The starting design was an 87-residue minibinder of three helices, and it had no reliably predicted position on its target, a blue (type 1) copper domain-containing protein from Alphaproteobacteria. Every structure and every effect on binding described here came from computational prediction, not from measurement.

Target sequence: MTLNFTRRHTLMSAAAALLLLAGRADAHDMTAMQTAQAAAAPVVANAVKIDNFSFQPAAIVVKPGTTVTWTNADDIPHTVTEADRTFKSPPLDTDDKWSHTFTEPGEYHYFCSLHSKMVGTVIVKP

Starting binder sequence: MSEEEELREAKRALKNFTREQLYEFDRLQDRPSERAIEDIEDKIRRFKRYMERNFPNTSSTFKRQVDYTLSLMREDLDDFRRRLRRQ

Each candidate was built on the current lead, initially the starting design, and compared with it. All substitutions were in the binder.

## Candidate 1: D30Q

D30Q removed a negative charge from helix 1, where Asp30 had no assignable partner in the unplaced binder. It did essentially nothing to predicted binding and was not kept. Gln30 found no lasting contact with the target.

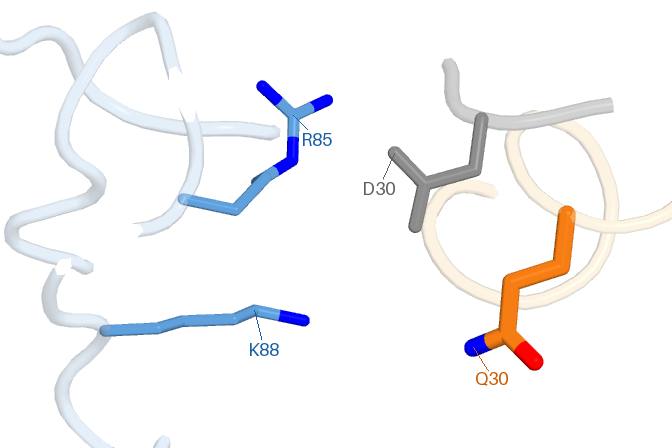
D30Q near the target's Arg85 and Lys88, with the old side chain gray, the new one orange and target residues blue. In every panel, a dashed line is a polar contact in that particular model; the discussion ignores those that don't recur across predictions.

## Candidate 2: T18I and Q29R

These substitutions replaced Thr18 and Gln29 of helix 1, neither of which had defined contacts. Predicted affinity improved, and the candidate became the current lead. Ile18 lay against the target's Pro77 and Leu114. Arg29 rested on the target's Phe111 and Ser113 and hydrogen-bonded to the Ser113 backbone, despite the like charge of target Arg85 nearby. A hydrophobic anchor and a polar one probably settled the helix, though their contributions could not be separated here.

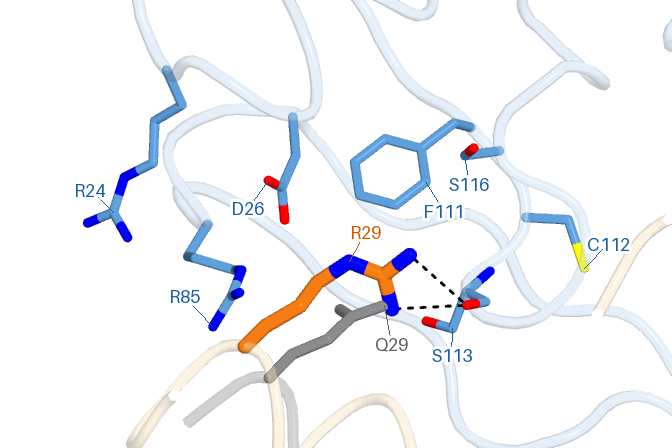
Q29R with target residues including Arg85, Phe111, Ser113 and Ser116.

## Candidate 3: Q65N and M73Y

In helix 3, Gln65 had grazed the target's Asp75, and Met73 had leaned on its Leu114. The pair of substitutions was predicted to reduce affinity and was dropped. Asn65 met the target's Phe53 and Ile76, and Tyr73 stayed on Leu114, but the binder shifted and its Arg19 lost a salt bridge to target Asp93. Either substitution could have caused the shift.

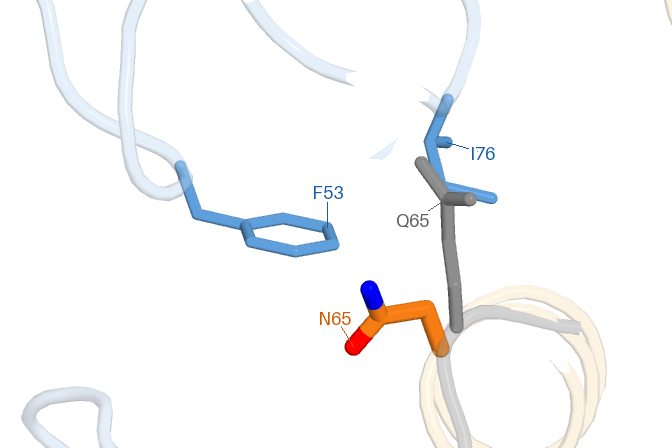
Q65N by the target's Phe53 and Ile76, with the old binder overlaid on the new pose.

## Candidate 4: K11H and Q21M

In helix 1, Lys11 had brushed the target's Asp75, and Gln21 had touched its Leu114. The candidate retained the lead's predicted affinity and was not adopted. His11 sat closer to Asp75, Met21 remained on Leu114, and binder Lys15 gained a salt bridge to target Asp93, all without evident net benefit.

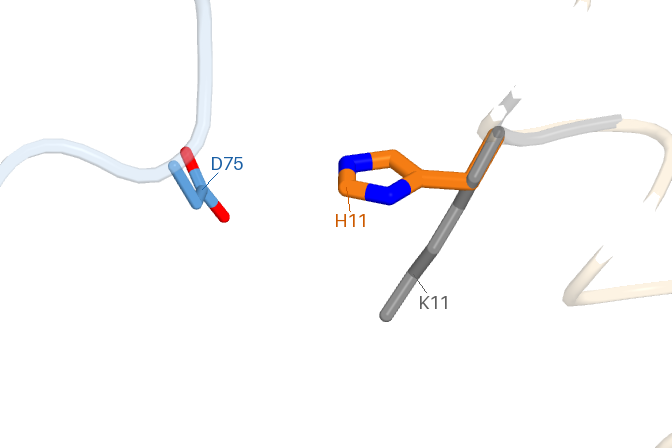
K11H by the target's Asp75, with the old binder overlaid on the new pose.

## Candidate 5: K15Y

Lys15 of helix 1 had rested on the target's Pro77. Tyrosine there made little difference to computed binding, so the lead stood. Tyr15 covered the target's Pro77, Pro91 and Asp93 and hydrogen-bonded to the Pro91 backbone. However, the binder moved, breaking the links from its Arg19 to Asp93 and from its Asp26 to target Ser113. Gains and losses apparently cancelled.

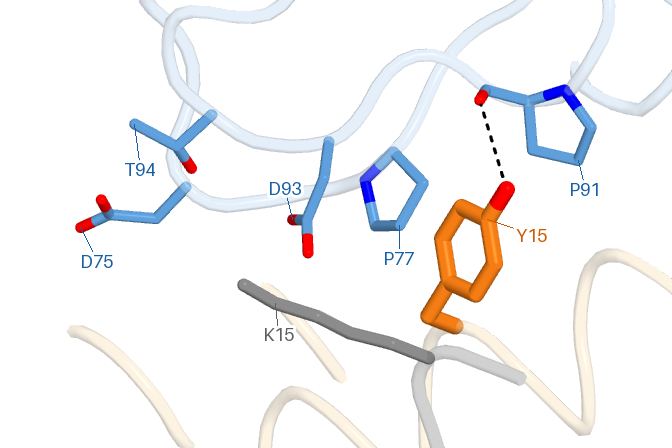
K15Y with target residues including Pro77, Pro91 and Asp93.

## Candidate 6: F25L

Phe25 of helix 1 had pressed against the target's Leu114. Leucine brought a large predicted improvement, making this the current lead. Leu25 only skimmed the target's Ser113 and Leu114, while binder Glu75 reached target His115 and binder Asp79 lost a salt bridge to target Lys117. These contacts did not explain so large a gain. Possibly the aromatic ring had been too bulky for the helices to seat well.

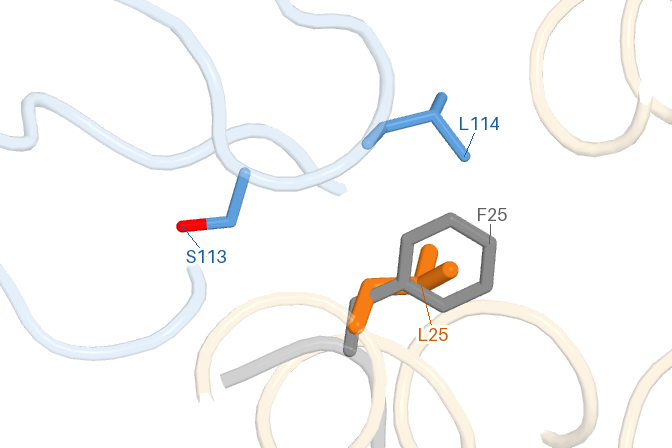
F25L by the target's Ser113 and Leu114, with the old binder overlaid on the new pose.

## Candidate 7: I18M

Ile18 had bridged the target's Pro77 and Leu114. Methionine was predicted to reduce affinity sharply and was discarded. Met18 touched the target's Leu114 and His115 but left Pro77, and binder Glu75 and Asp76 lost their packing against His115. The longer, flexible side chain may have disturbed helix 3 while giving up isoleucine's compact fit.

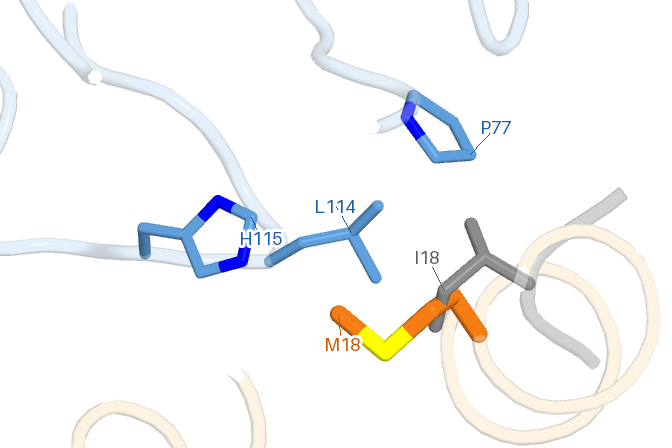
I18M with the target's Pro77, Leu114 and His115.

## Candidate 8: K15M and L22K

Lys15 had contacted the target's Pro77, and Leu22, further along helix 1, had contacted its Pro91, Ser113 and Leu114. Predicted affinity fell far below the lead's, and neither substitution was kept. The binder could no longer be placed reliably. A charge in leucine's largely nonpolar surroundings was the likelier cause, but L22K was not tested alone.

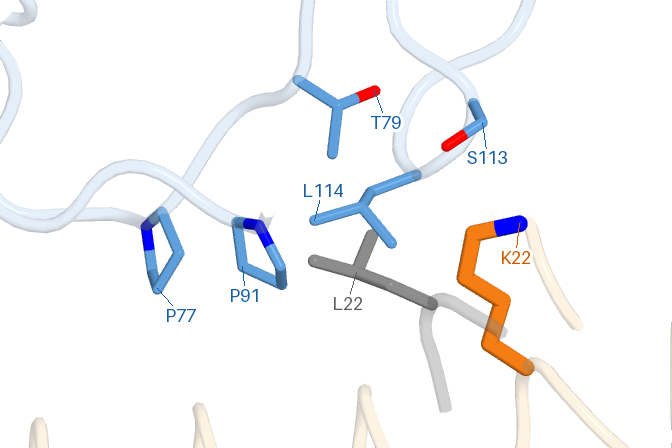
L22K with the target's Pro77, Thr79, Pro91, Ser113 and Leu114.

## Candidate 9: I18F

This substitution put an aromatic ring in place of Ile18, which lay on the target's Pro77 and Leu114. It weakened modelled binding, and isoleucine stayed. Phe18 kept both partners, but binder Arg19, Asp26 and Met73 lost interactions with target Asp93, Ser113 and Leu114, respectively. Together with I18M, this suggested that shape mattered here as well as hydrophobicity.

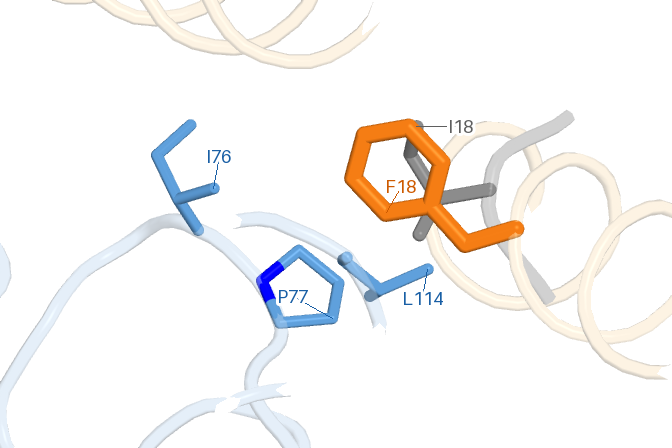
I18F with the target's Ile76, Pro77 and Leu114.

## Candidate 10: D76G

Asp76 of helix 3 had nestled against the target's His115 and Ser116, hydrogen-bonding to both the side chain and backbone of Ser116. Glycine caused a steep decline in predicted affinity and was rejected. Gly76 held no contact, and binder Asp26 and Arg29 lost their hydrogen bonds to target Ser113. Aspartate probably anchored a wider polar network, and glycine may also have loosened the helix.

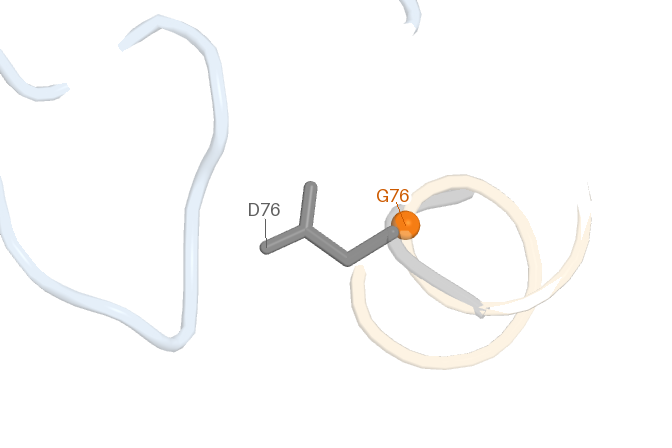
D76G, with the old binder overlaid on the new pose and no target residue near enough to draw.

## Candidate 11: R29W

Arg29 had lain along the target's Phe111 and Ser113, hydrogen-bonding to the Ser113 backbone and to Ser116. Tryptophan was predicted to be strongly affinity-reducing and was not kept. The binder lost its defined position, presumably because a rigid ring could not reproduce arginine's reach and multiple hydrogen-bond donors.

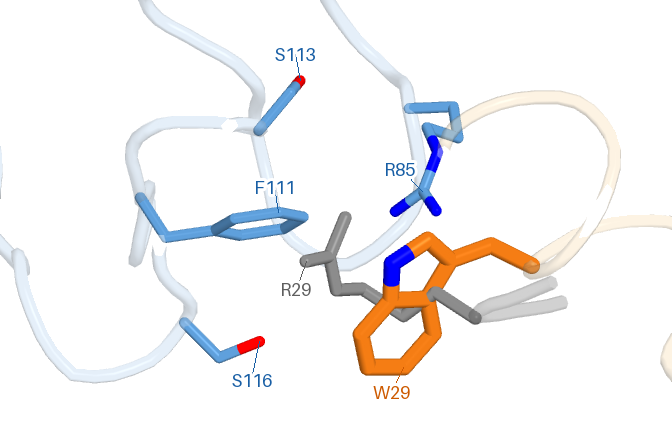
R29W by the target's Arg85, Phe111, Ser113 and Ser116, with the variant overlaid on the earlier pose.

## Candidate 12: L22M

Leu22 had touched the target's Pro91, Ser113 and Leu114. With methionine, predicted affinity rose, and the candidate became the current lead. Met22 kept those partners and added the target's Pro77, His78 and Thr79. Binder Leu25 also settled onto Leu114, and binder Gln65 hydrogen-bonded to target Asp75. A longer, flexible, uncharged side chain seemed to fill the space between these loops more completely.

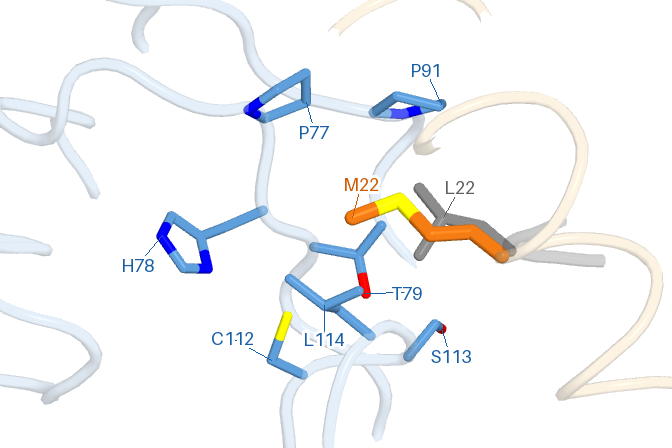
L22M among target residues including Pro77, His78, Thr79, Pro91 and Leu114, with the old binder overlaid on the new pose.

## Candidate 13: L72A

Leu72 of helix 3 had contacted the target's Phe53 and His115, with its backbone hydrogen-bonded to His115. Alanine reduced computed binding, so leucine remained. Ala72 still touched His115 but lost Phe53 and the hydrogen bond. The binder shifted, and its Arg19 and Met22 left target Pro77. Leucine's bulk probably braced the whole arrangement.

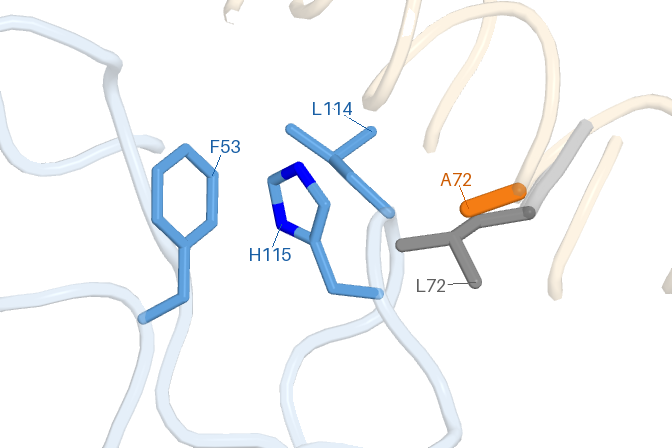
L72A with the target's Phe53, Leu114 and His115.

## Candidate 14: Y23K

Tyr23 of helix 1 had no persistent target partner. Lysine produced no real departure from the lead's predicted affinity and was not adopted. Lys23 made no lasting contact either, as suited a position outside the interface.

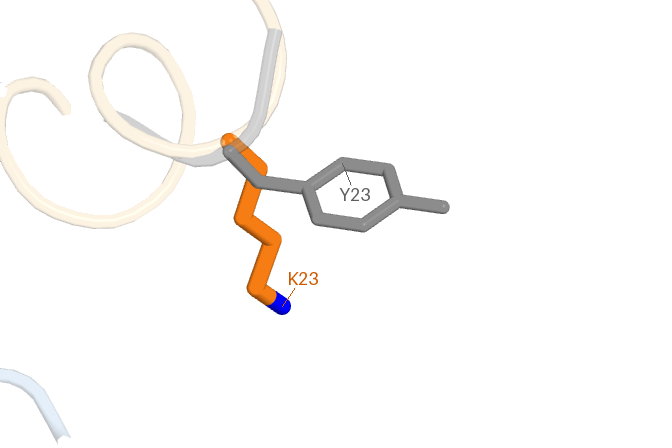
Y23K, with no target residue near enough to draw.

## Candidate 15: R29Q

R29Q restored the starting residue in place of the arginine that lay on the target's Phe111 and Ser113 and bonded to the Ser113 backbone. It was predicted to be severely affinity-reducing and was dropped. No reliable placement remained. This isolated Arg29's importance in the lead: glutamine was polar too, but probably lacked the necessary length or charge.

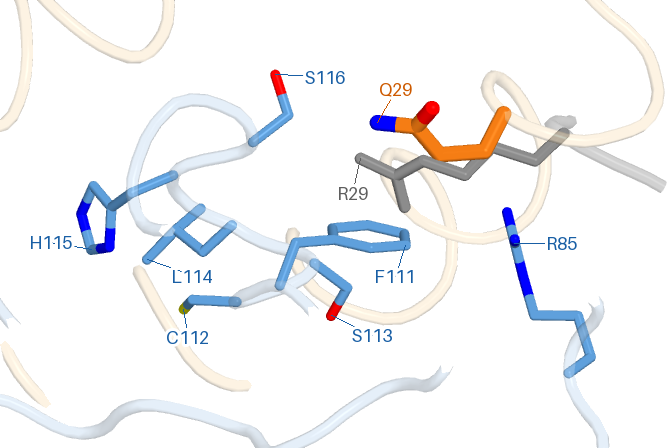
R29Q with target residues including Arg85, Phe111, Ser113 and Ser116.

## Candidate 16: Q65L and D79E

In helix 3, Gln65 had hydrogen-bonded to the target's Asp75, and Asp79 had just reached its Lys117. Predicted affinity held level, leaving the lead unchanged. Leu65 lay against the target's Phe53 and Ile76, Glu79 had no stable partner, and binder Glu75 lost its salt bridge to Lys117. New hydrophobic contact may have offset the polar losses.

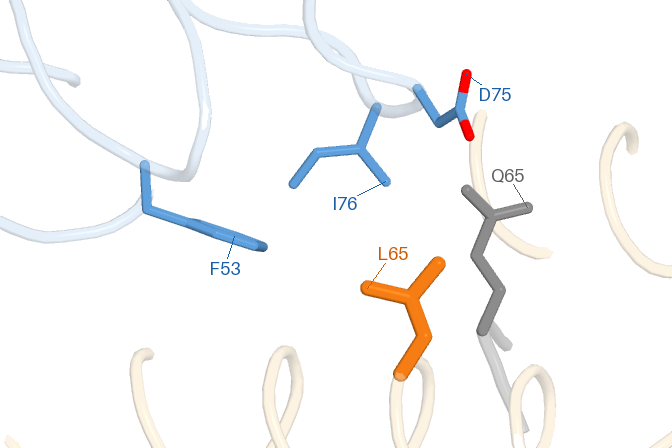
Q65L with the target's Phe53, Asp75 and Ile76.

## Candidate 17: R29K and K48E

Arg29 had held the target's Phe111 and Ser113, whereas Lys48 in helix 2 had no regular target contact. The pair greatly weakened modelled binding and was discarded. Again the binder had no dependable position. Although K48E could have contributed, the other results at position 29 suggested that positive charge alone could not replace arginine's guanidinium group.

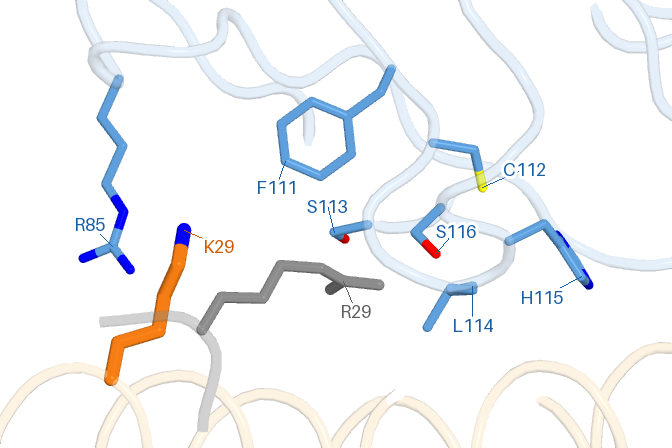
R29K with target residues including Arg85, Phe111, Ser113 and Ser116.

## Candidate 18: L25I

Leu25 had rested on the target's Leu114. Its isomer isoleucine gave a large predicted decline and was not kept. Ile25 left Leu114 and only grazed target Ser113. The binder shifted, losing the links from its Lys15 to target Asp93 and from its Gln65 to target Asp75. Branching next to the backbone probably fitted poorly, much as phenylalanine's bulk may have.

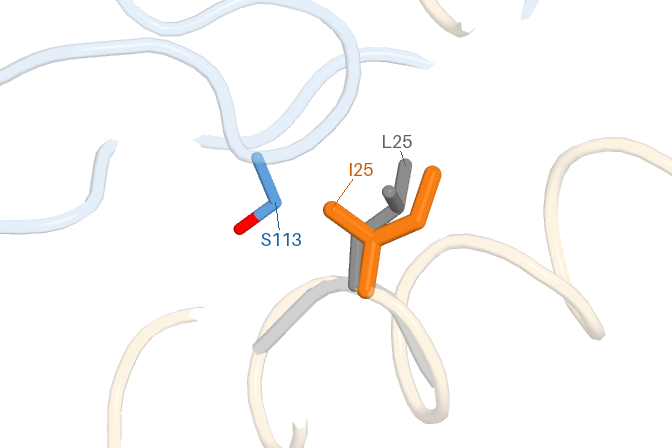
L25I by the target's Ser113, with the old binder overlaid on the new pose.

## The final design

Candidate 12 was the best overall, carrying T18I, L22M, F25L and Q29R. It had a confidently modelled interface and was predicted to bind far better than the starting design.

Final binder sequence: MSEEEELREAKRALKNFIREQMYELDRLRDRPSERAIEDIEDKIRRFKRYMERNFPNTSSTFKRQVDYTLSLMREDLDDFRRRLRRQ

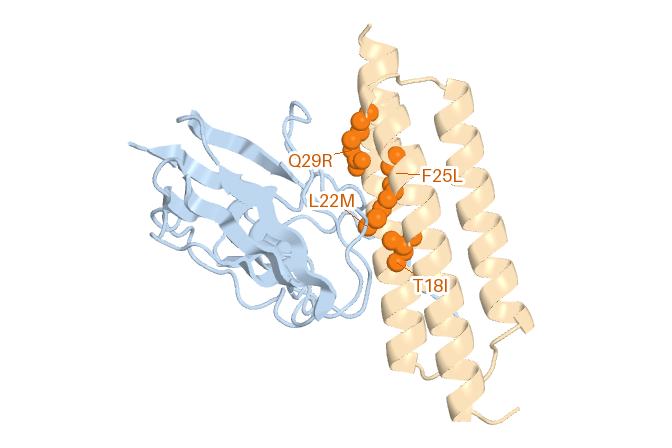
The final complex, with the target pale blue, the binder pale orange and side chains that differ from the start as orange spheres.

The predictions favored a closely fitted hydrophobic patch over the target's Pro77 and Leu114. On binder helix 1, that meant compact isoleucine at 18, flexible methionine at 22 and leucine at 25. From helix 3, Leu72 spanned the target's Phe53 and His115, while Thr69 and Met73 also met Leu114.

They also favored two polar anchors on the same target loop: binder Arg29 at the Ser113 backbone and binder Asp76 at His115 and Ser116. Salt bridges surrounded this core, joining binder Lys15 and Arg19 to target Asp93, binder Asp26 to target Lys88, binder Asp30 to target Arg85, and binder Glu75 to target Lys117. Their individual worth was not established.

The predictions argued against replacing Arg29, stripping back the side chains at binder positions 72 or 76, and probably placing a charge at 22. They also disfavored methionine or phenylalanine at 18 and phenylalanine or isoleucine at 25, where hydrophobic character helped only with a suitable shape.